Designing a minibinder against a rubrerythrin domain

The surface covered by the binder was mostly helical. One stretch of the target offered phenylalanine, histidine, valine and leucine side chains and ran into a loop carrying a lysine and an aspartate. A second stretch added a proline and more aliphatic residues, flanked by charges. The target was a rubrerythrin diiron-binding domain-containing protein from the Bacteria candidate phyla, and the binder was a 72-residue minibinder of three helices.

Target sequence: MENKELLKNIKQAVKMENEAALFYKHVALLSKDIRAGEMLMQFSQDEEKHRRILEYVVESYKHNHEKFDFPDIGPPPESGTLETSPLYAKKLSELTGESKPVLLTLREFIKKENIAIALYSKLSESSHDVNIRKFFGSLVKWEQRHLDLLERQATAFAVNR

Starting binder sequence: MSREEREFAKILNAIYQIAEEANEGKLSEEEVRDKLEKAARDFVKATGEEEKFEETLEAAQVLFERFRELLR

Here is the predicted structure of the unmutated complex.
């Protein structure tokens, strides 16, 4: 992948991470005292960190003789330090009688995580540079963790429909 | 079921309904703003967090636009 095309994809990723961070934050604010709200706030903080790192990569290209600097991101937490509750998702459904807006919101989160994983996987796999592969491979791992946690919520909600 | 869980579901349903009505051409921009403000106000009063009205309204506005797009 040529550097001009890579830059375009990284700029797209910056926008995507910013939108995800804001979306998670806004829903988390409405659910602050609920266990799911803590998870969503943590997801927002993770996406904000990813946005800042991607912005750094864009700036490095502009100011380093058109060469990207890909920092080491580090792995996501391995253990299930964030808990989700199937009973919590069930209780929300019971409150509304028809929980379409909750389901739509959850599906939007999952959709955004899948889009991010697809983009970062493509960018990782299309490069011969080990640093580029490692950088985007790390982002895939971070987003996969978010996706796994969100899918547990979706499974719990679907079982209790 | 906690009060907070009930209020979360309530405001989410209100925002969704406002987005549905807006997409059906039933609401002016002013009516949308007024309804979102009411939803945010009702939420912060019910949860006892009235100092958070502005950030609640911002969240409601963002969710409204997201729901509008999904419903098109």
């Amino acid at each position: 992948m040529e550097n001009k095309e890579l830059l375009k994809n990284i700029k797209q990723a910056v926008k995507m991470e910013n939108e995800a961070a804001l979306f998670y934050k806004h829903v988390a604010l409405l659910s602050k005292d609920i266990r799911a709200g803590e998870m969503l706030m943590q997801f927002s903080q993770d996406e904000e960190k990813h946005r800042r790192i991607l912005e750094y990569v864009v700036e490095s290209y502009k100011h380093n003789h058109e060469k990207f600097d890909f920092p080491d991101i580090g792995p996501p937490p391995e253990s299930g330090t964030l808990e989700t509750s199937p009973l919590y998702a069930k209780k929300l459904s019971e409150l509304t009688g028809e929980s379409k807006p909750v389901l739509l919101t959850l599906r939007e989160f999952i959709k955004k995580e899948n889009i991010a994983i697809a983009l970062y996987s493509k960018l990782s796999e299309s490069s011969h540079d080990v640093n580029i592969r490692k950088f985007f491979g790390s982002l895939v791992k971070w987003e996969q963790r978010h996706l796994d946690l969100l899918e547990r919520q979706a499974t719990a909600f679907a079982v209790n429909r | 079921m906690s009060r907070e869980e009930r209020e979360f579901a309530k405001i989410l349903n209100a925002i969704y309904q406002i987005a549905e009505e807006a997409n059906e051409g039933k609401l002016s921009e002013e009516e949308v703003r007024d309804k979102l403000e009411k939803a945010a106000r009702d939420f912060v009063k019910a949860t006892g967090e009235e100092e958070k009205f502005e950030e609640t309204l911002e969240a409601a506005q963002v969710l409204f636009e997201r729901f509008r797009e999904l419903l098109r």

The binder's first and third helices supplied most of the contacts. All structures and outcomes were computed rather than measured, with each effect judged by comparing how predicted interfaces scored. Every trial mutated the best binder so far, called the reference, and was compared with it.

Trial 1 combined A9V and K52R, and predicted binding was much stronger. In helix 1, A9 had only grazed target L92 and T96, whereas the larger valine rested against target L95. In the loop before helix 3, arginine remained near the positive target K32, as lysine had, but now lay against it and donated a hydrogen bond to the backbone of target L29. Either added packing or the hydrogen bond could have helped, and the trial did not separate them. Both mutations entered the reference.

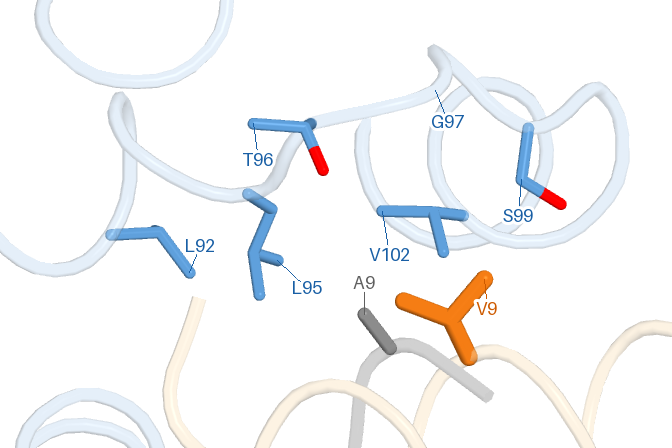
A9V near target L92, L95 and T96, with the old side chain in gray, the new one in orange and target residues in blue. These views use one predicted model apiece and draw its polar contacts as dashes; the discussion ignores those that don't recur across predictions.

Trial 2, F8L, was predicted to be severely damaging. From helix 1, the phenylalanine had spanned target V27, L30, S31 and I34, but leucine reached only L30. Both side chains are hydrophobic, so the loss suggested that this patch needed the breadth of the ring as well as its nonpolar character.

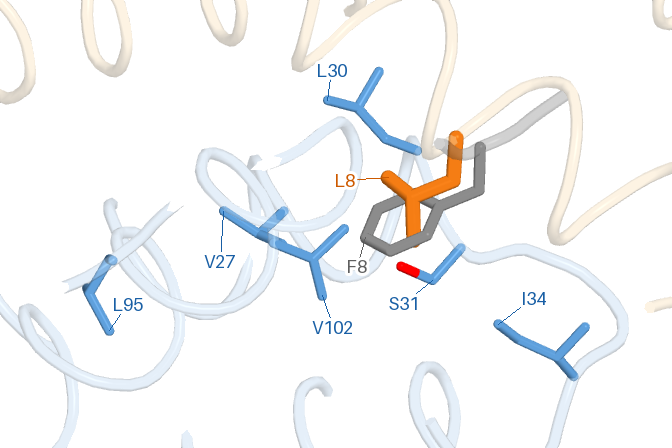
F8L beside target V27, L30, S31 and I34.

Trial 3 paired I11L with F67L and was far inferior by the score. Leucine at position 11 in helix 1 still touched target L30, while leucine at 67 in helix 3 gave up the ring's contact with target P101. Elsewhere, binder F8 lost target V27 and binder F43 lost target L30. The packing around L30 may have been disturbed, but neither mutation was tested alone.

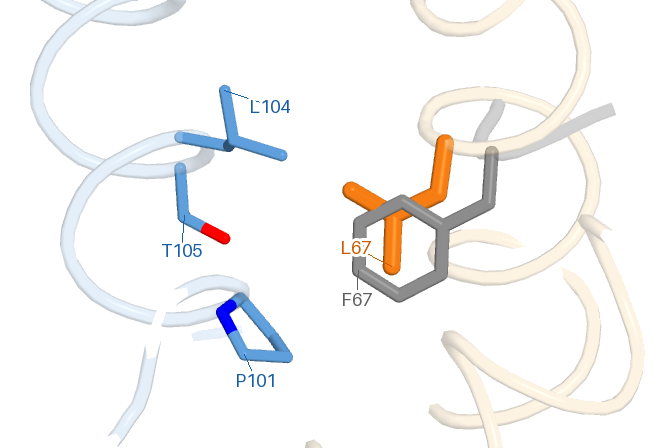
F67L near target P101, L104 and T105.

In trial 4, the loop mutation E49D was predicted to be tolerated, with no clear change. The shorter aspartate formed a salt bridge with target K32 but, like the glutamate, sat near the negative target D33. An exposed ion pair beside a like charge may be worth little, and the reference kept E49.

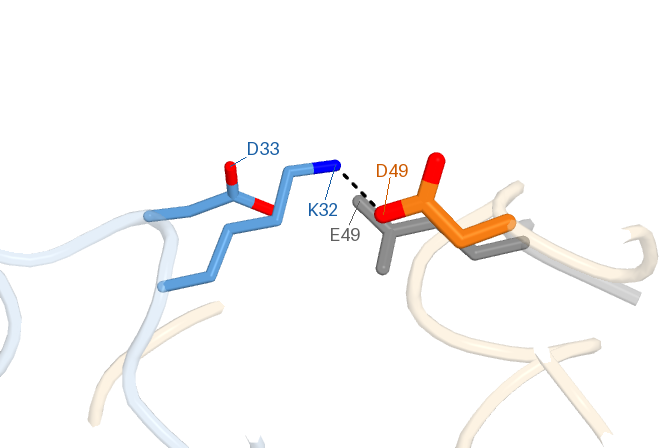
E49D beside target K32 and D33.

Trial 5 introduced E5V and F67A, and predicted binding stayed about the same. Valine in helix 1 preserved the glutamate's contact with target I34. Alanine at 67 lost target P101 and found no lasting partner, while binder Y16 gained a hydrogen bond to target T105. Unless these changes compensated for one another, the F67 ring was dispensable, which cautioned against blaming its loss for trial 3. Neither mutation was kept.

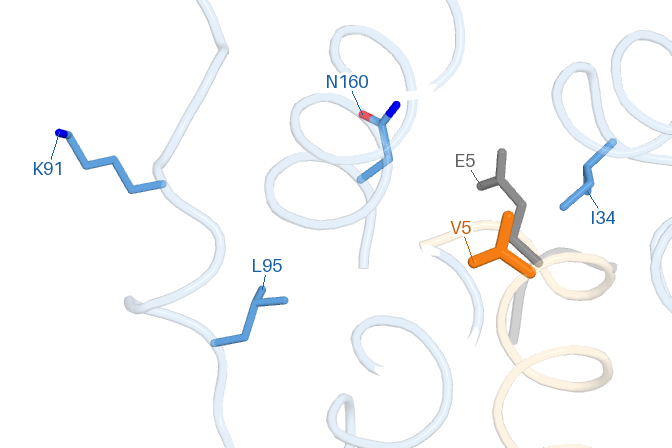
E5V with target I34, K91 and L95.

Trial 6 made E55K and E58Q in helix 3, and the pair was inferior by the score. Lysine at 55 largely lost the glutamate's contact with target L29, although glutamine at 58 settled closer to target H26. The lost packing might have mattered, as might the more positive charge facing a region that included target K32. The two mutations could not be judged separately.

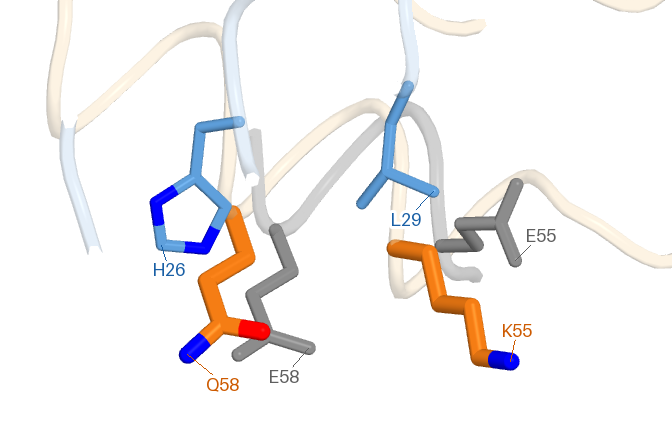
E55K and E58Q opposite target H26 and L29.

I15T, in trial 7, was predicted to be essentially neutral. This helix 1 isoleucine had only brushed target L30, and the smaller, polar threonine made no consistent contact. The position apparently contributed little directly, and the reference was unchanged.

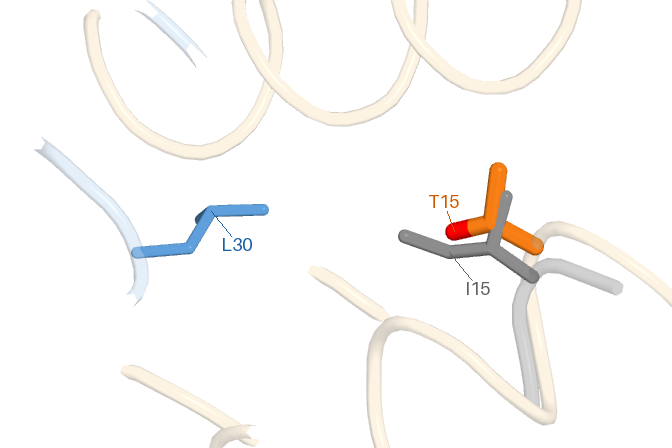
I15T near target L30.

With R66G in trial 8, predicted binding became much weaker. The arginine in helix 3 had lain against target F23 and hydrogen-bonded to the backbone of target E19, despite sitting near the positive target K112. Glycine removed that possible repulsion along with the useful contacts. The lost side-chain surface was a likely cause, and glycine also tends to destabilize helices.

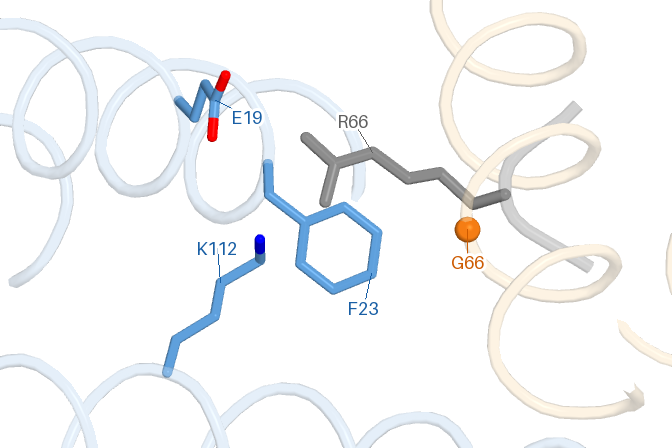
R66G with target E19, F23 and K112.

Trial 9 brought N13W and Y16V into helix 1, a combination predicted to be highly damaging. Tryptophan added target K100 to the asparagine's contact with target P101. Valine at 16 retained target P101 and L104 but lost the tyrosine's packing and hydrogen bond with K100. Shortening Y16 was a plausible cause, though the bulky tryptophan could also have been responsible.

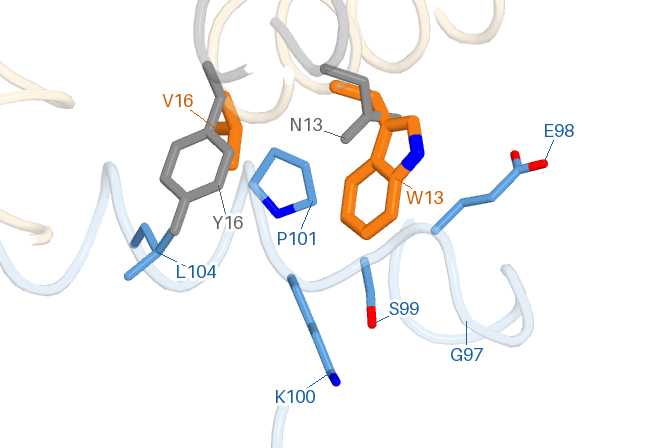
N13W and Y16V beside target K100, P101 and L104.

In trial 10, V9I was neither superior nor inferior by the score. Isoleucine lost the valine's contact with target L95 and merely skimmed target E98 and V102. That particular L95 contact therefore seemed unnecessary, and the extra carbon brought no evident benefit. Valine stayed.

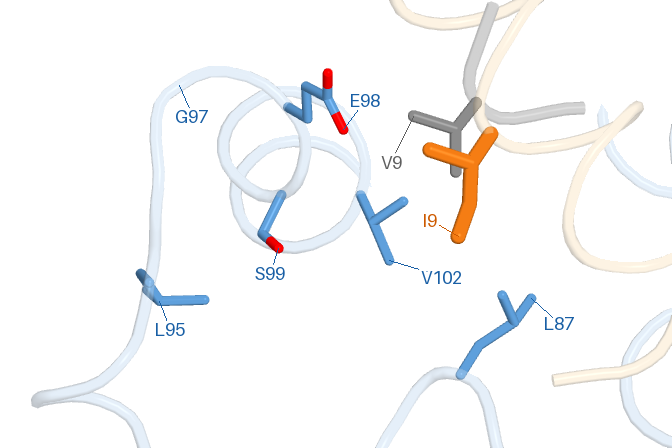
V9I among target L95, E98 and V102.

Trial 11, V62L, gave weaker predicted binding. Leucine in helix 3 kept target H26 and also reached target F23, but binder L63 lost its own contact with F23, and binder R52 no longer lay against target K32. The longer side chain may have displaced its neighbors, so a new contact at one position did not mean a better interface overall.

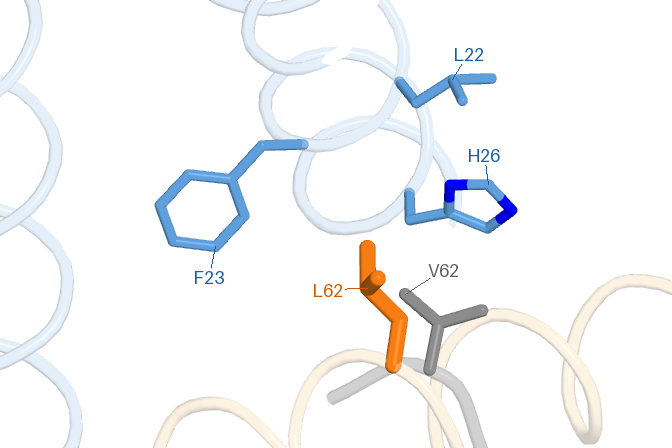
V62L facing target L22, F23 and H26.

Trial 12 joined F8P to V62I, and the result was greatly inferior by the score. Isoleucine at 62 touched target H26 just as valine had. Proline at 8 retained target L30 and S31 but lost V27 and I34, and binder E5 and L12 each lost contacts too. Given trial 2, removing the aromatic ring was the likelier cause, perhaps compounded by proline distorting helix 1, though V62I was never isolated.

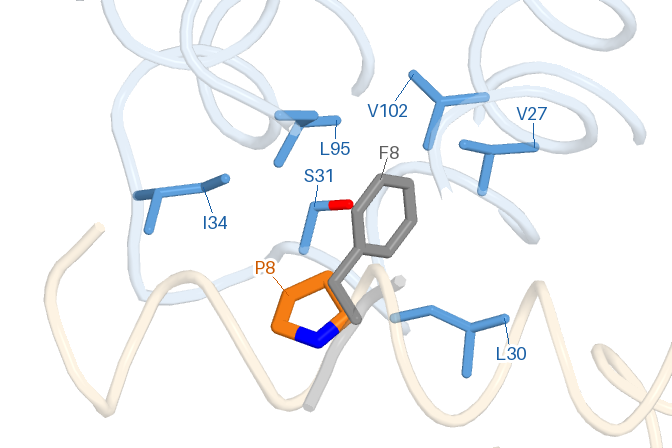
F8P with target V27, L30, S31 and I34.

In trial 13, R66F was predicted to be advantageous. Phenylalanine gave up the hydrogen bond to target E19, kept target F23 and extended across target L104, T105 and E108. It also removed the positive charge near target K112. Elsewhere, binder E58 gained a hydrogen bond to target H26, and binder F8 reached target V102. A broad, uncharged ring linking the two stretches of the target apparently suited this site better than arginine. R66F joined A9V and K52R in the reference.

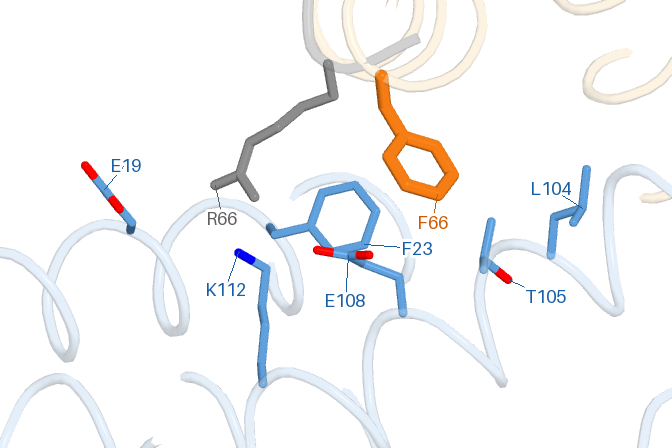
R66F among target E19, F23, L104, T105, E108 and K112.

Trial 14 changed that position again with F66V, and predicted binding weakened. Valine touched only target F23, leaving L104, T105 and E108 out of reach. Since valine is also uncharged and hydrophobic, the advantage of phenylalanine probably depended on its reach, consistent with the earlier glycine result.

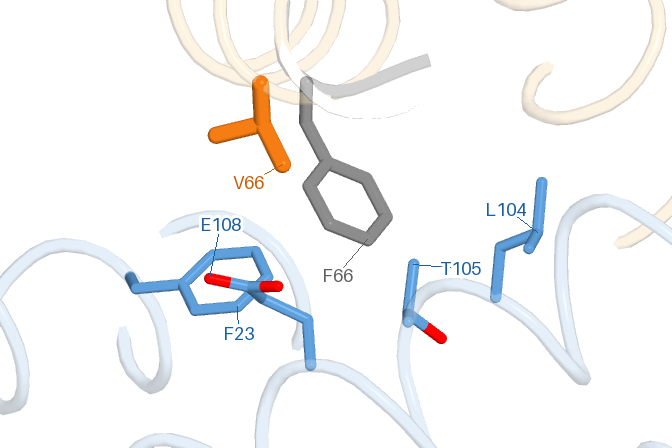
F66V opposite target F23, L104, T105 and E108.

F43L, in trial 15, was predicted to be tolerated, leaving the design about level with the reference. From helix 2, leucine contacted target L30 as phenylalanine had. The substitution that had been so costly at position 8 seemed harmless here, perhaps because this ring had no wider patch to cover. It was not carried forward.

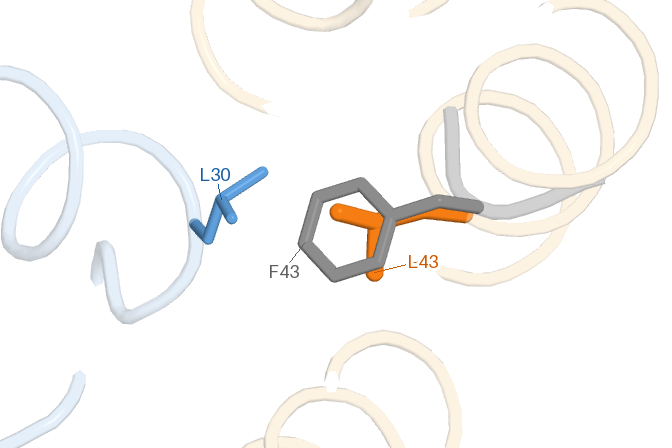
F43L beside target L30.

Trial 16, E4G, left predicted binding practically unchanged. The glutamate near the start of helix 1 had rested against target D33, while glycine made only glancing contact with D33 and I34. Contact between two acidic side chains probably offered little to lose. The reference retained E4.

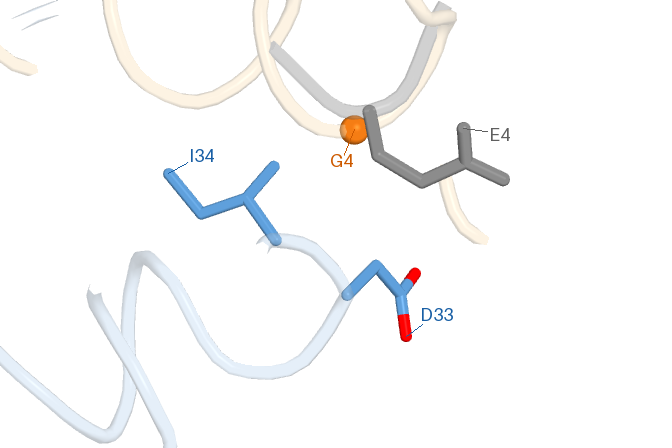
E4G near target D33 and I34.

Trial 17 tested F8N, which was predicted to be strongly damaging. In this reference, the ring touched target V27, L30, S31, I34, L87 and V102. Asparagine hydrogen-bonded to target S31 and the L30 backbone, but its packing was confined to S31 and I34. The new polar bonds apparently could not replace the burial of a largely hydrophobic patch.

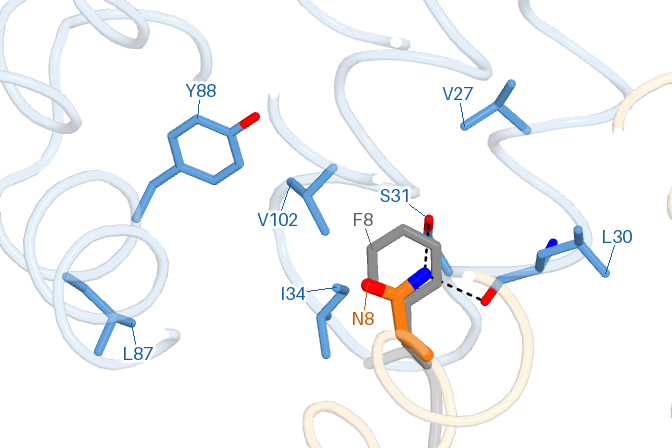
F8N among target V27, L30, S31, I34, L87 and V102.

Trial 18 combined F8D with Y16V, and predicted binding was far weaker. Aspartate abandoned the hydrophobic patch, touching target S31 and K32 and hydrogen-bonding to the K32 backbone, while valine at 16 again lost target K100. The binder shifted on the target, and a new salt bridge from binder E20 to target K100 did not rescue it. Losing F8 could have explained much of this, leaving the share of Y16V unknown.

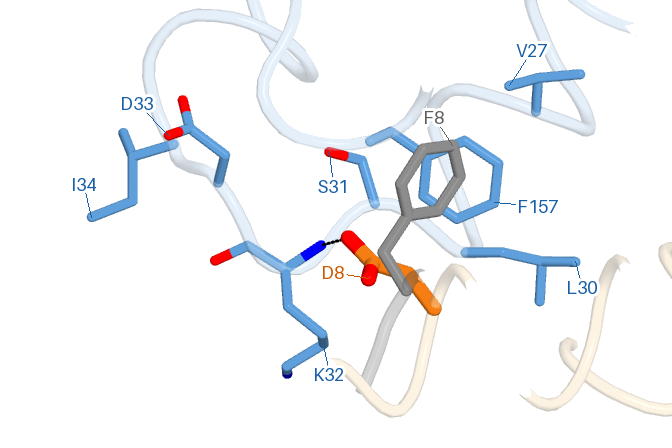
F8D near target V27, L30, S31, K32 and I34.

The best design overall was the one from trial 13, carrying A9V, K52R and R66F. It was far superior to the starting binder by the score, and its interface was predicted with confidence.

Final binder sequence: MSREEREFVKILNAIYQIAEEANEGKLSEEEVRDKLEKAARDFVKATGEEERFEETLEAAQVLFEFFRELLR

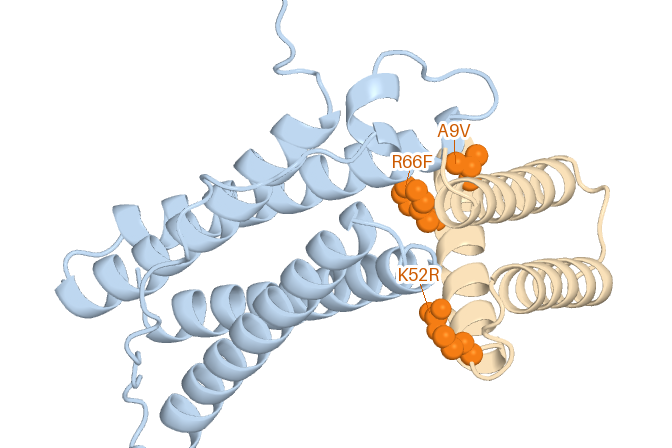
The final complex, with the target in pale blue, the binder in pale orange and side chains differing from the start as orange spheres.

Taken together, the predictions favored two aromatic anchors on the binder. F8 covered the patch around target V27, L30 and I34, and every design that replaced it fared much worse. F66 linked target F23 to L104, T105 and E108, where phenylalanine surpassed both arginine and valine, and glycine fell far below arginine.

Around these anchors, the predictions favored a compact valine over leucine at binder position 62, facing target H26. They supported keeping V9 and R52, the latter bonded to the target L29 backbone, although their benefit was shown only as a pair. Binder Y16 beside target K100, I11 against target L30, and the glutamates at 55 and 58 also seemed worth retaining, on the weaker evidence of combined mutations. Binder positions 4, 15, 43 and 49 accepted the substitutions tried, as did 5 and 67 in one combination.

The changes to avoid, according to the predictions, were shrinking either anchor, putting polar or charged groups in place of F8, and lengthening position 62. Added hydrogen bonds and salt bridges did not make up for lost hydrophobic coverage.